Minibinder variants against a MarR family regulator

The target was a MarR family transcriptional regulator from Prosthecochloris.

Target sequence: MTRYTIEKHVIYRFEEALDTGVVFHAHRKKAMMISVFTCMVLSLLDDTPLSPGEISYRTGIESSEVENIIEILVREHYVQACCRSDNHEN

Starting binder: SSSSEVKKEAIKSLLEIIDSALEGGEGEESESEEYAYIAFAALILFSDDEEERESFFSSLSSLSSSEMRKKLKQMKKILEYMLEDLENQ

A model of the two together, with the target as the first chain:
């Protein structure tokens, strides 16, 4: 069971009027457009480290979709695994 | 608290990107796409004018280089004001 957390220096906001949001990494100077589901995942991980299963349970989002969202966020450096202090993932 | 600090960091980083874009002048297509992303990110994150955000989003694909530069300058003023406000609290 791997838990994830939001990376430091990351800010995000969802704009309901546009049905779209943004996540921005202040140090990498990179932005990405995000869905409402991705914003929900980020907001939970901003609050506390969670596994994909725990996120799926809390949000009702299908677990395979949550896993896909997490994979993208980790690949793009907005989220990281936090289960092992000496494990560096990019 | 910690949200305020990340907000300041984001504003400073966006200002650096905007300043670089404005100093670069007549960039080509690849830089234009990056500037559109940055302008959009800044609007979503920090603008409190819903009509401005919606208007910009609907016209994004048709903005000229001159119009995009004007938008970047407008965003710079907003971000500078917000940064000053956050630093004075």
């Amino acid at each position: 069971m791997t838990r994830y957390t939001i990376e430091k220096h990351v800010i995000y906001r969802f704009e309901e009027a546009l049905d779209t949001g943004v996540v921005f990494h202040a140090h990498r100077k990179k932005a990405m457009m995000i869905s409402v589901f991705t914003c929900m995942v980020l907001s939970l991980l901003d609050d506390t480290p969670l596994s994909p299963g725990e996120i799926s349970y809390r949000t009702g989002i299908e677990s395979s979709e949550v896993e896909n969202i997490i994979e993208i966020l980790v690949r793009e450096h907005y989220v990281q695994a936090c289960c092992r202090s000496d494990n560096h993932e990019n | 608290s910690s949200s305020s600090e990340v907000k300041k960091e984001a504003i400073k980083s966006l200002l650096e990107i905007i300043d670089s874009a404005l100093e670069g002048g007549e960039g080509e297509e690849s830089e234009s796409e990056e500037y559109a992303y940055i302008a959009f990110a800044a609007l979503i994150l920090f603008s409190d004018d819903e009509e401005e955000r919606e208007s910009f989003f609907s016209s994004l694909s048709s903005l000229s280089s001159s119009e995009m530069r004007k938008k970047l300058k407008q965003m710079k003023k907003i971000l500078e004001y917000m940064l000053e406000d956050l630093e004075n609290q």

All structures and outcomes here were computed, and none was measured.

Glu54Leu replaced a glutamate in the binder's third helix that only grazed the target's Ala17 and Leu18. Predicted binding was improved, and this variant became the reference. Leucine packed against both residues, probably suiting the nonpolar patch better than a carboxylate. Elsewhere, the binder's Tyr37 gained contact with target Met32 and a hydrogen bond to the backbone of target Met33.

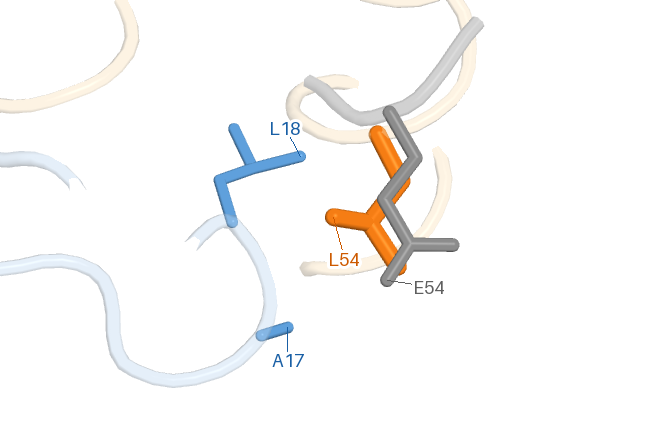
Glu54Leu beside target Ala17 and Leu18, with the old side chain gray, the new one orange and target residues blue. In every panel, a dashed line is a polar contact in that particular model; a bond that most other predictions lack is treated as absent in the text.

Val6Ala + Ala10Lys + Glu16Lys altered the binder's first helix, where Val6 rested on target His9, Ala10 lay against target Phe24, and Glu16 formed a salt bridge with target Lys29. The variant was far less likely to bind, by the model. No reliable complex emerged. Lysine might crowd the aromatic ring at position 10 or repel the target's lysine at 16, but the effects could not be separated.

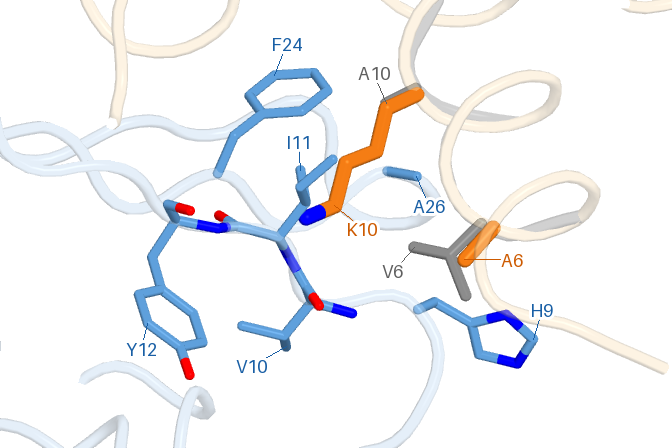
Ala10Lys and Val6Ala laid onto the earlier design's pose, with target His9, Val10, Ile11, Tyr12, Phe24 and Ala26.

Glu50Lys reversed a charge in the third helix that sat close to the like charge of target Glu15. Predicted binding was essentially unchanged, and the reference stood. The lysine only brushed target Ala17 and formed no salt bridge, suggesting that charge here mattered little.

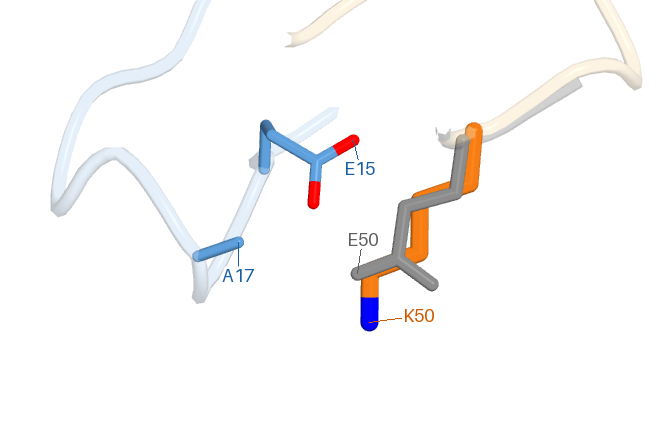
Glu50Lys with target Glu15 and Ala17.

Phe46Asp exchanged a second-helix ring that packed against target Ile11 for a short acid. It was predicted to be very harmful. The model could not place the binder with confidence, plausibly because aspartate offered no nonpolar surface to cover the isoleucine.

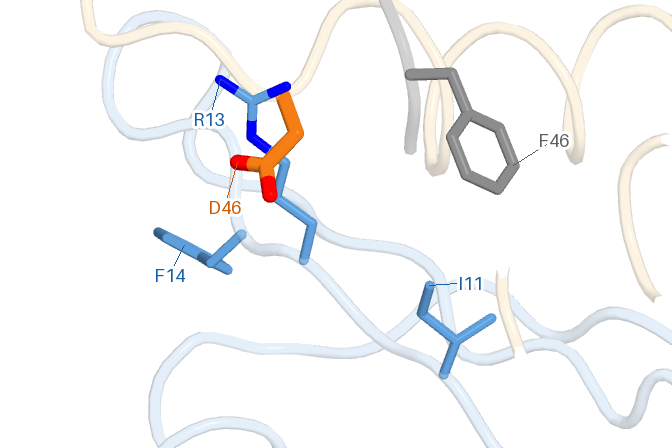
Phe46Asp laid onto the earlier design's pose, with target Ile11, Arg13 and Phe14.

Glu16Gln + Ala41His + Phe57Trp changed one residue in each helix: Glu16 paired with target Lys29, Ala41 touched target Val22, and Phe57 lay on target Leu18. The combination underperformed badly in silico. Gln16 kept a hydrogen bond to the lysine, His41 added target Met33, and Trp57 spread onto target Thr20, Val22 and Met33. However, the binder's Tyr37 lost its hold on target Ala31, Met32 and Met33. The larger rings may have displaced it, though the lost salt bridge could also have contributed.

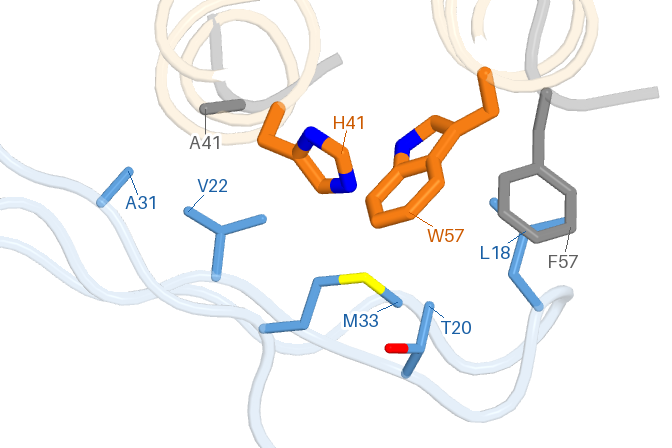
Phe57Trp and Ala41His with target Leu18, Thr20, Val22, Ala31 and Met33.

Ser13Glu replaced a first-helix serine that sat among target Phe24, Ala26 and Lys29 and hydrogen-bonded to the Ala26 backbone. Predicted binding was sharply reduced. No dependable binding mode was found. Despite the nearby lysine, the site was probably too tight for a long, charged side chain.

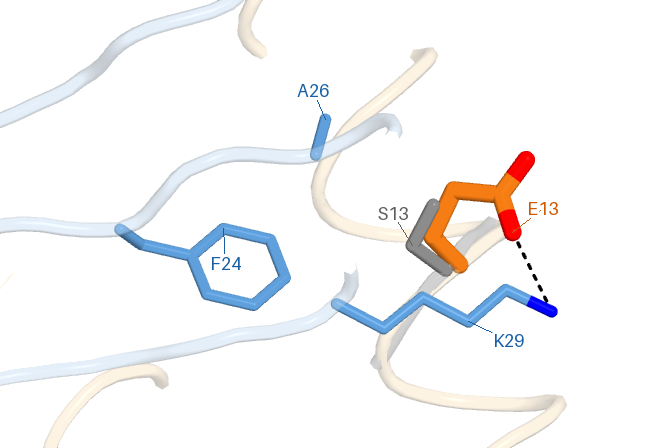
Ser13Glu with target Phe24, Ala26 and Lys29.

Glu9Tyr changed a first-helix residue that touched and hydrogen-bonded to target His9. The variant was less likely to bind, by the model. Tyrosine lay against target His9, Ala26 and His27, moving its hydrogen bond to His27. Meanwhile the binder's Ala10 and Ser13 lost contact with target Phe24, so the ring may have nudged the helix away from its seat.

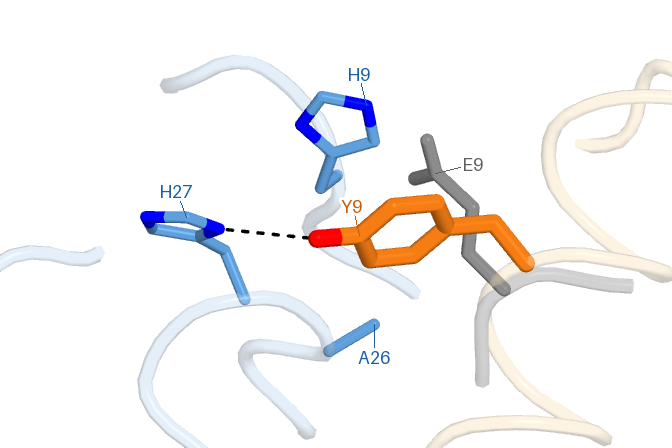
Glu9Tyr with target His9, Ala26 and His27.

Leu54Val shortened the side chain covering target Ala17 and Leu18. The replacement was predicted to be harmless, with no clear gain, so leucine stayed. Valine reached only Leu18, which suggested that nonpolar contact with that residue was enough.

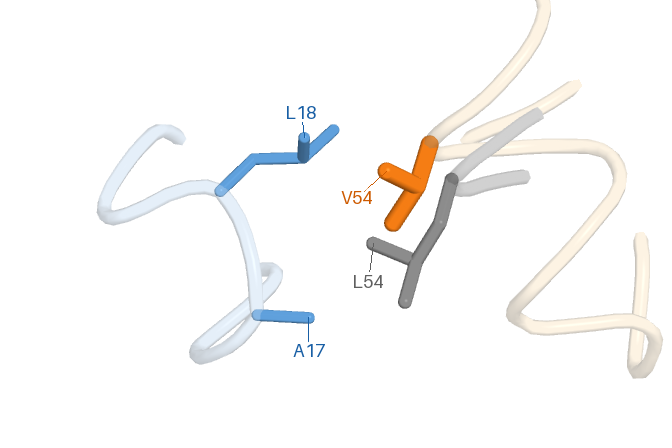
Leu54Val with target Ala17 and Leu18.

Phe46Tyr added a hydroxyl to the ring resting on target Ile11. This variant fell far below the reference in silico. Its position on the target was uncertain. Together with the aspartate result, this suggested a need for a fully nonpolar side chain, although the contacts did not explain so large an effect.

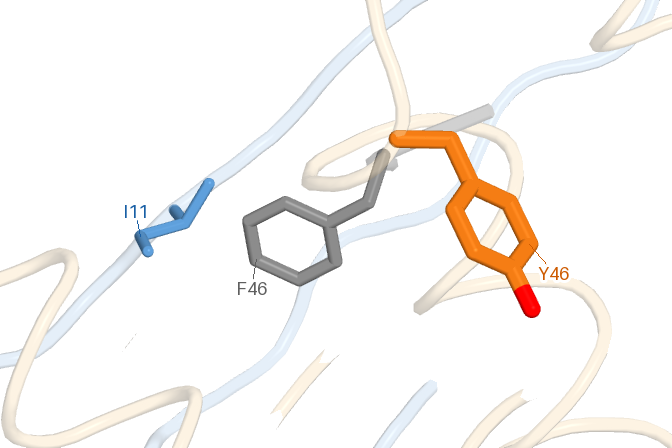
Phe46Tyr with target Ile11.

Glu9His put an imidazole in place of the glutamate bonded to target His9. Predicted binding was greatly reduced. The new histidine kept that hydrogen bond and also touched target Ala26, but the binder's Tyr37 lost its contact with target Met32 and its bond to the Met33 backbone. Both rings tried at position 9 thus disturbed contacts elsewhere, and the acid may have mattered beyond its hydrogen bond.

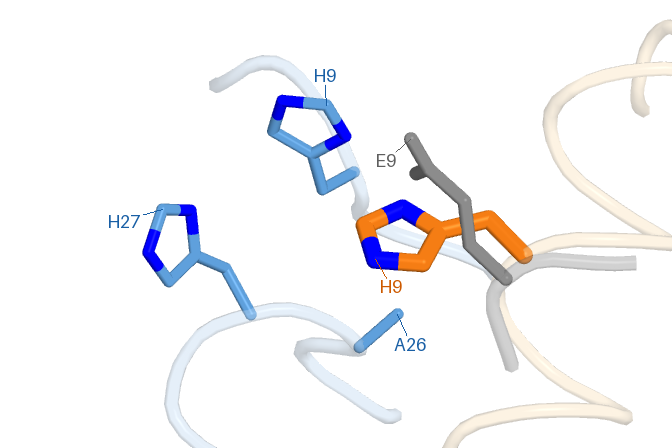
Glu9His with target His9, Ala26 and His27.

Leu45Met replaced a second-helix leucine nestled among the target's strand residues Ile11, Tyr12, Val22 and Phe24. It was predicted to be strongly harmful. Methionine kept all those neighbors and added target Val23, so the contacts alone gave no explanation. Perhaps branched leucine filled the pocket more snugly than a flexible, unbranched chain.

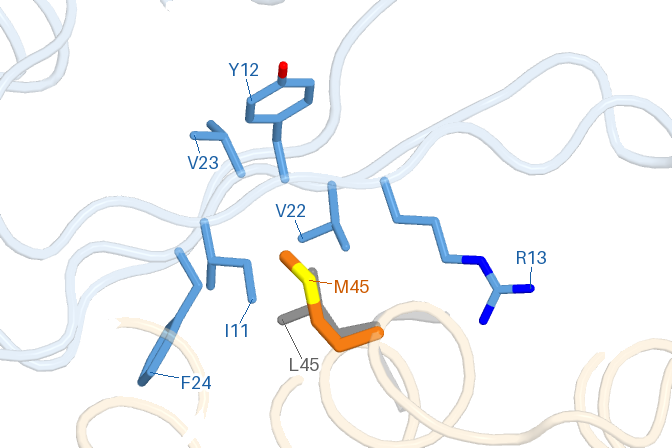
Leu45Met with target Ile11, Tyr12, Arg13, Val22, Val23 and Phe24.

Glu9Gly + Ser13Gln + Ile44Leu changed the partner of target His9, the serine beside target Phe24, Ala26 and Lys29, and a second-helix isoleucine. That isoleucine packed against target Arg13, Glu15 and Val22, and its backbone hydrogen-bonded to Arg13. The model rated this variant much less likely to bind. It gave no trustworthy arrangement of the chains. Glycine can weaken a helix, and glutamine may have crowded position 13, but no replacement could be singled out.

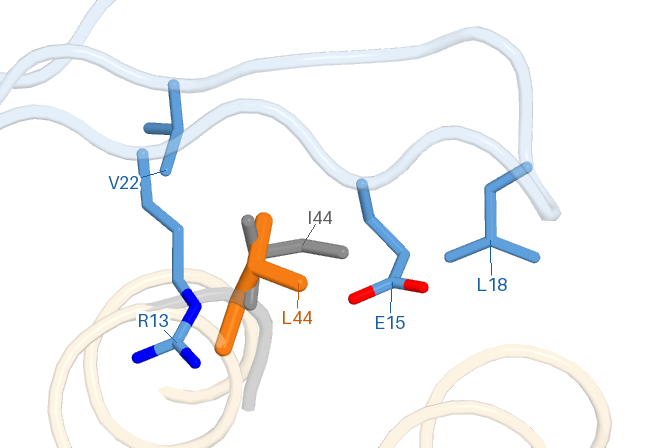
Ile44Leu with target Arg13, Glu15, Leu18 and Val22.

Tyr37Met replaced the second-helix tyrosine that packed against target Ala31, Met32 and Met33 and hydrogen-bonded to their backbone. The variant outperformed the reference in silico and took its place. Methionine kept the packing without the hydrogen bonds, while the binder's Phe40 lost contact with target Val22. A pliable nonpolar chain may have fitted this strand more easily than a rigid ring with a hydroxyl to satisfy.

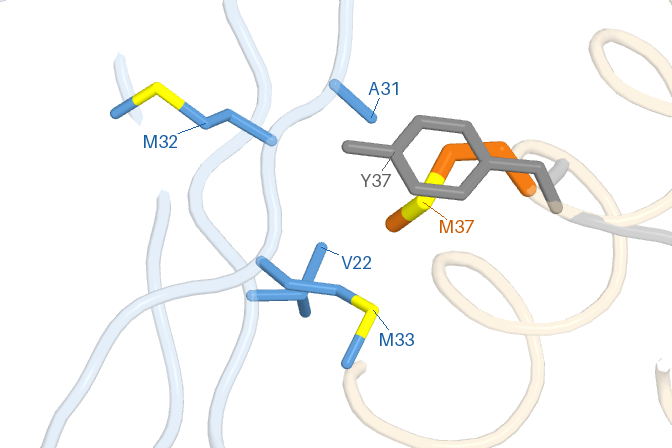
Tyr37Met with target Val22, Ala31, Met32 and Met33.

Glu16Ile + Leu45Asn + Leu54Tyr altered the salt bridge to target Lys29, the leucine among target Ile11, Tyr12, Val22 and Phe24, and the leucine over target Ala17 and Leu18. Predicted binding was severely reduced. The binder had no well-defined placement. A polar amide in the nonpolar pocket at 45 was a plausible cause, though it was not tested alone.

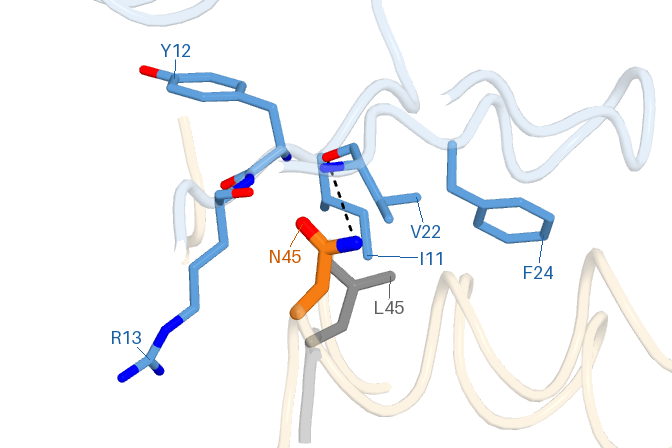
Leu45Asn with target Ile11, Tyr12, Arg13, Val22 and Phe24.

Ser13Ala + Ile17Leu + Arg53Lys changed two first-helix residues against target Phe24 and Lys29, of which the serine also bonded to the target's Ala26 backbone. In the third helix, Arg53 paired with target Glu15 near the like charge of target Arg13. The set was predicted to be helpful and became the reference. Ala13 lost the hydrogen bond but kept its packing, while Leu17 and Lys53 kept their predecessors' partners. The binder's Asp48 gained a salt bridge with target Arg13, its Phe40 regained target Val22 as Ala41 lost it, and its Ile44 reached target Gly21. Alanine and leucine favor helices and may have helped the binder settle, but the credit could not be divided.

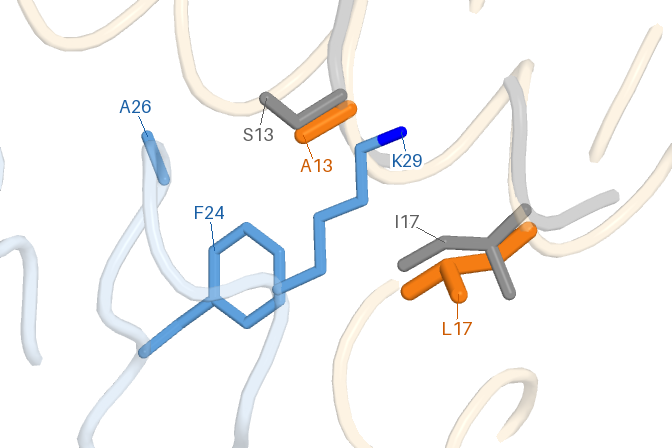
Ser13Ala and Ile17Leu with target Phe24, Ala26 and Lys29.

Lys7Met + Leu45Glu + Asp48Trp replaced a first-helix lysine that skimmed target Ile11, the pocket leucine whose backbone also bonded to target Arg13, and the loop aspartate paired with that arginine. The combination was predicted to be highly harmful. No convincing complex formed. Burying a charge at 45 and removing the salt bridge could each have been costly.

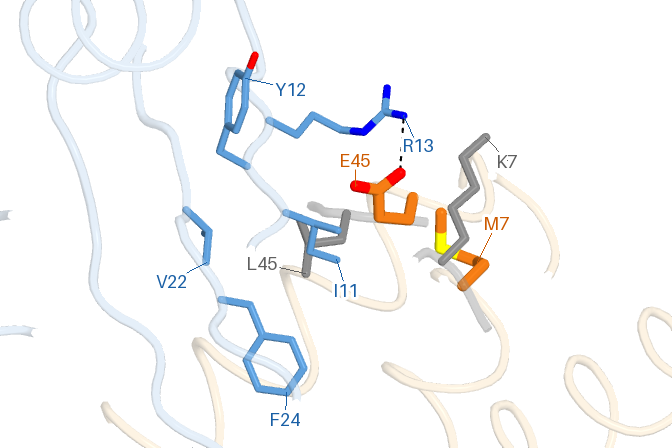
Leu45Glu and Lys7Met with target Ile11, Tyr12, Arg13, Val22 and Phe24.

Gly25Glu changed a binder loop residue with no consistent target contact. Predicted binding was about the same, and glycine was retained. The glutamate also found no lasting partner, as expected away from the interface.

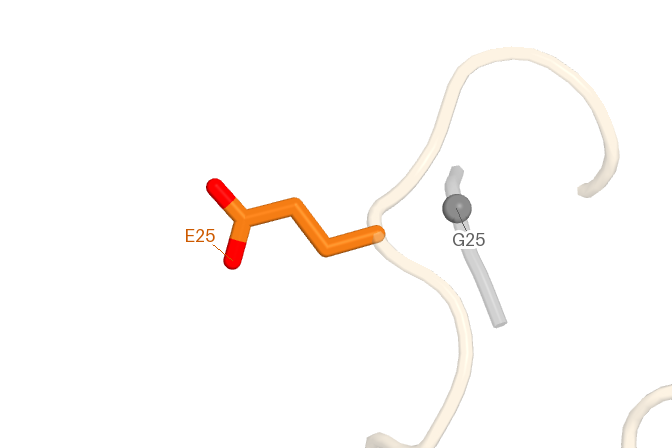
Gly25Glu, with no target residue close enough to be drawn.

The best design carried Ser13Ala + Ile17Leu + Tyr37Met + Arg53Lys + Glu54Leu. It far outperformed the starting binder in silico, and its interface was predicted with confidence.

Final binder: SSSSEVKKEAIKALLELIDSALEGGEGEESESEEYAMIAFAALILFSDDEEEKLSFFSSLSSLSSSEMRKKLKQMKKILEYMLEDLENQ

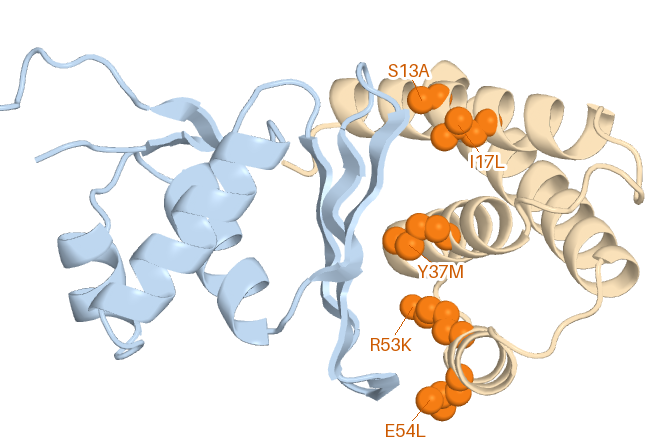
The whole final complex, with the target pale blue, the binder pale orange and side chains that differ from the start as orange spheres.

Overall, the predictions favored closely fitting nonpolar side chains over the target's strands. The binder's Leu45, among target Ile11, Tyr12, Val22 and Phe24, and its Phe46, on target Ile11, were sensitive even to conservative replacements. Methionine was preferred to tyrosine at binder position 37, against target Ala31 to Met33, and leucine or valine suited position 54, over target Leu18, with the binder's Phe40, Ile44 and Phe57 covering the surface between. Around target Phe24, the favored design had small residues at binder positions 10 and 13 and leucines at 14 and 17.

The favored polar contacts joined binder Glu9 to target His9, binder Glu16 to target Lys29, binder Asp48 to target Arg13, and binder Lys53 to target Glu15, although only Glu9 was tested alone. The predictions argued against rings at binder position 9, long polar side chains at 13, polar groups at 46 and probably 45, and perhaps added bulk at 41 and 57. Extra contacts did not by themselves improve predicted binding, particularly when existing ones were lost.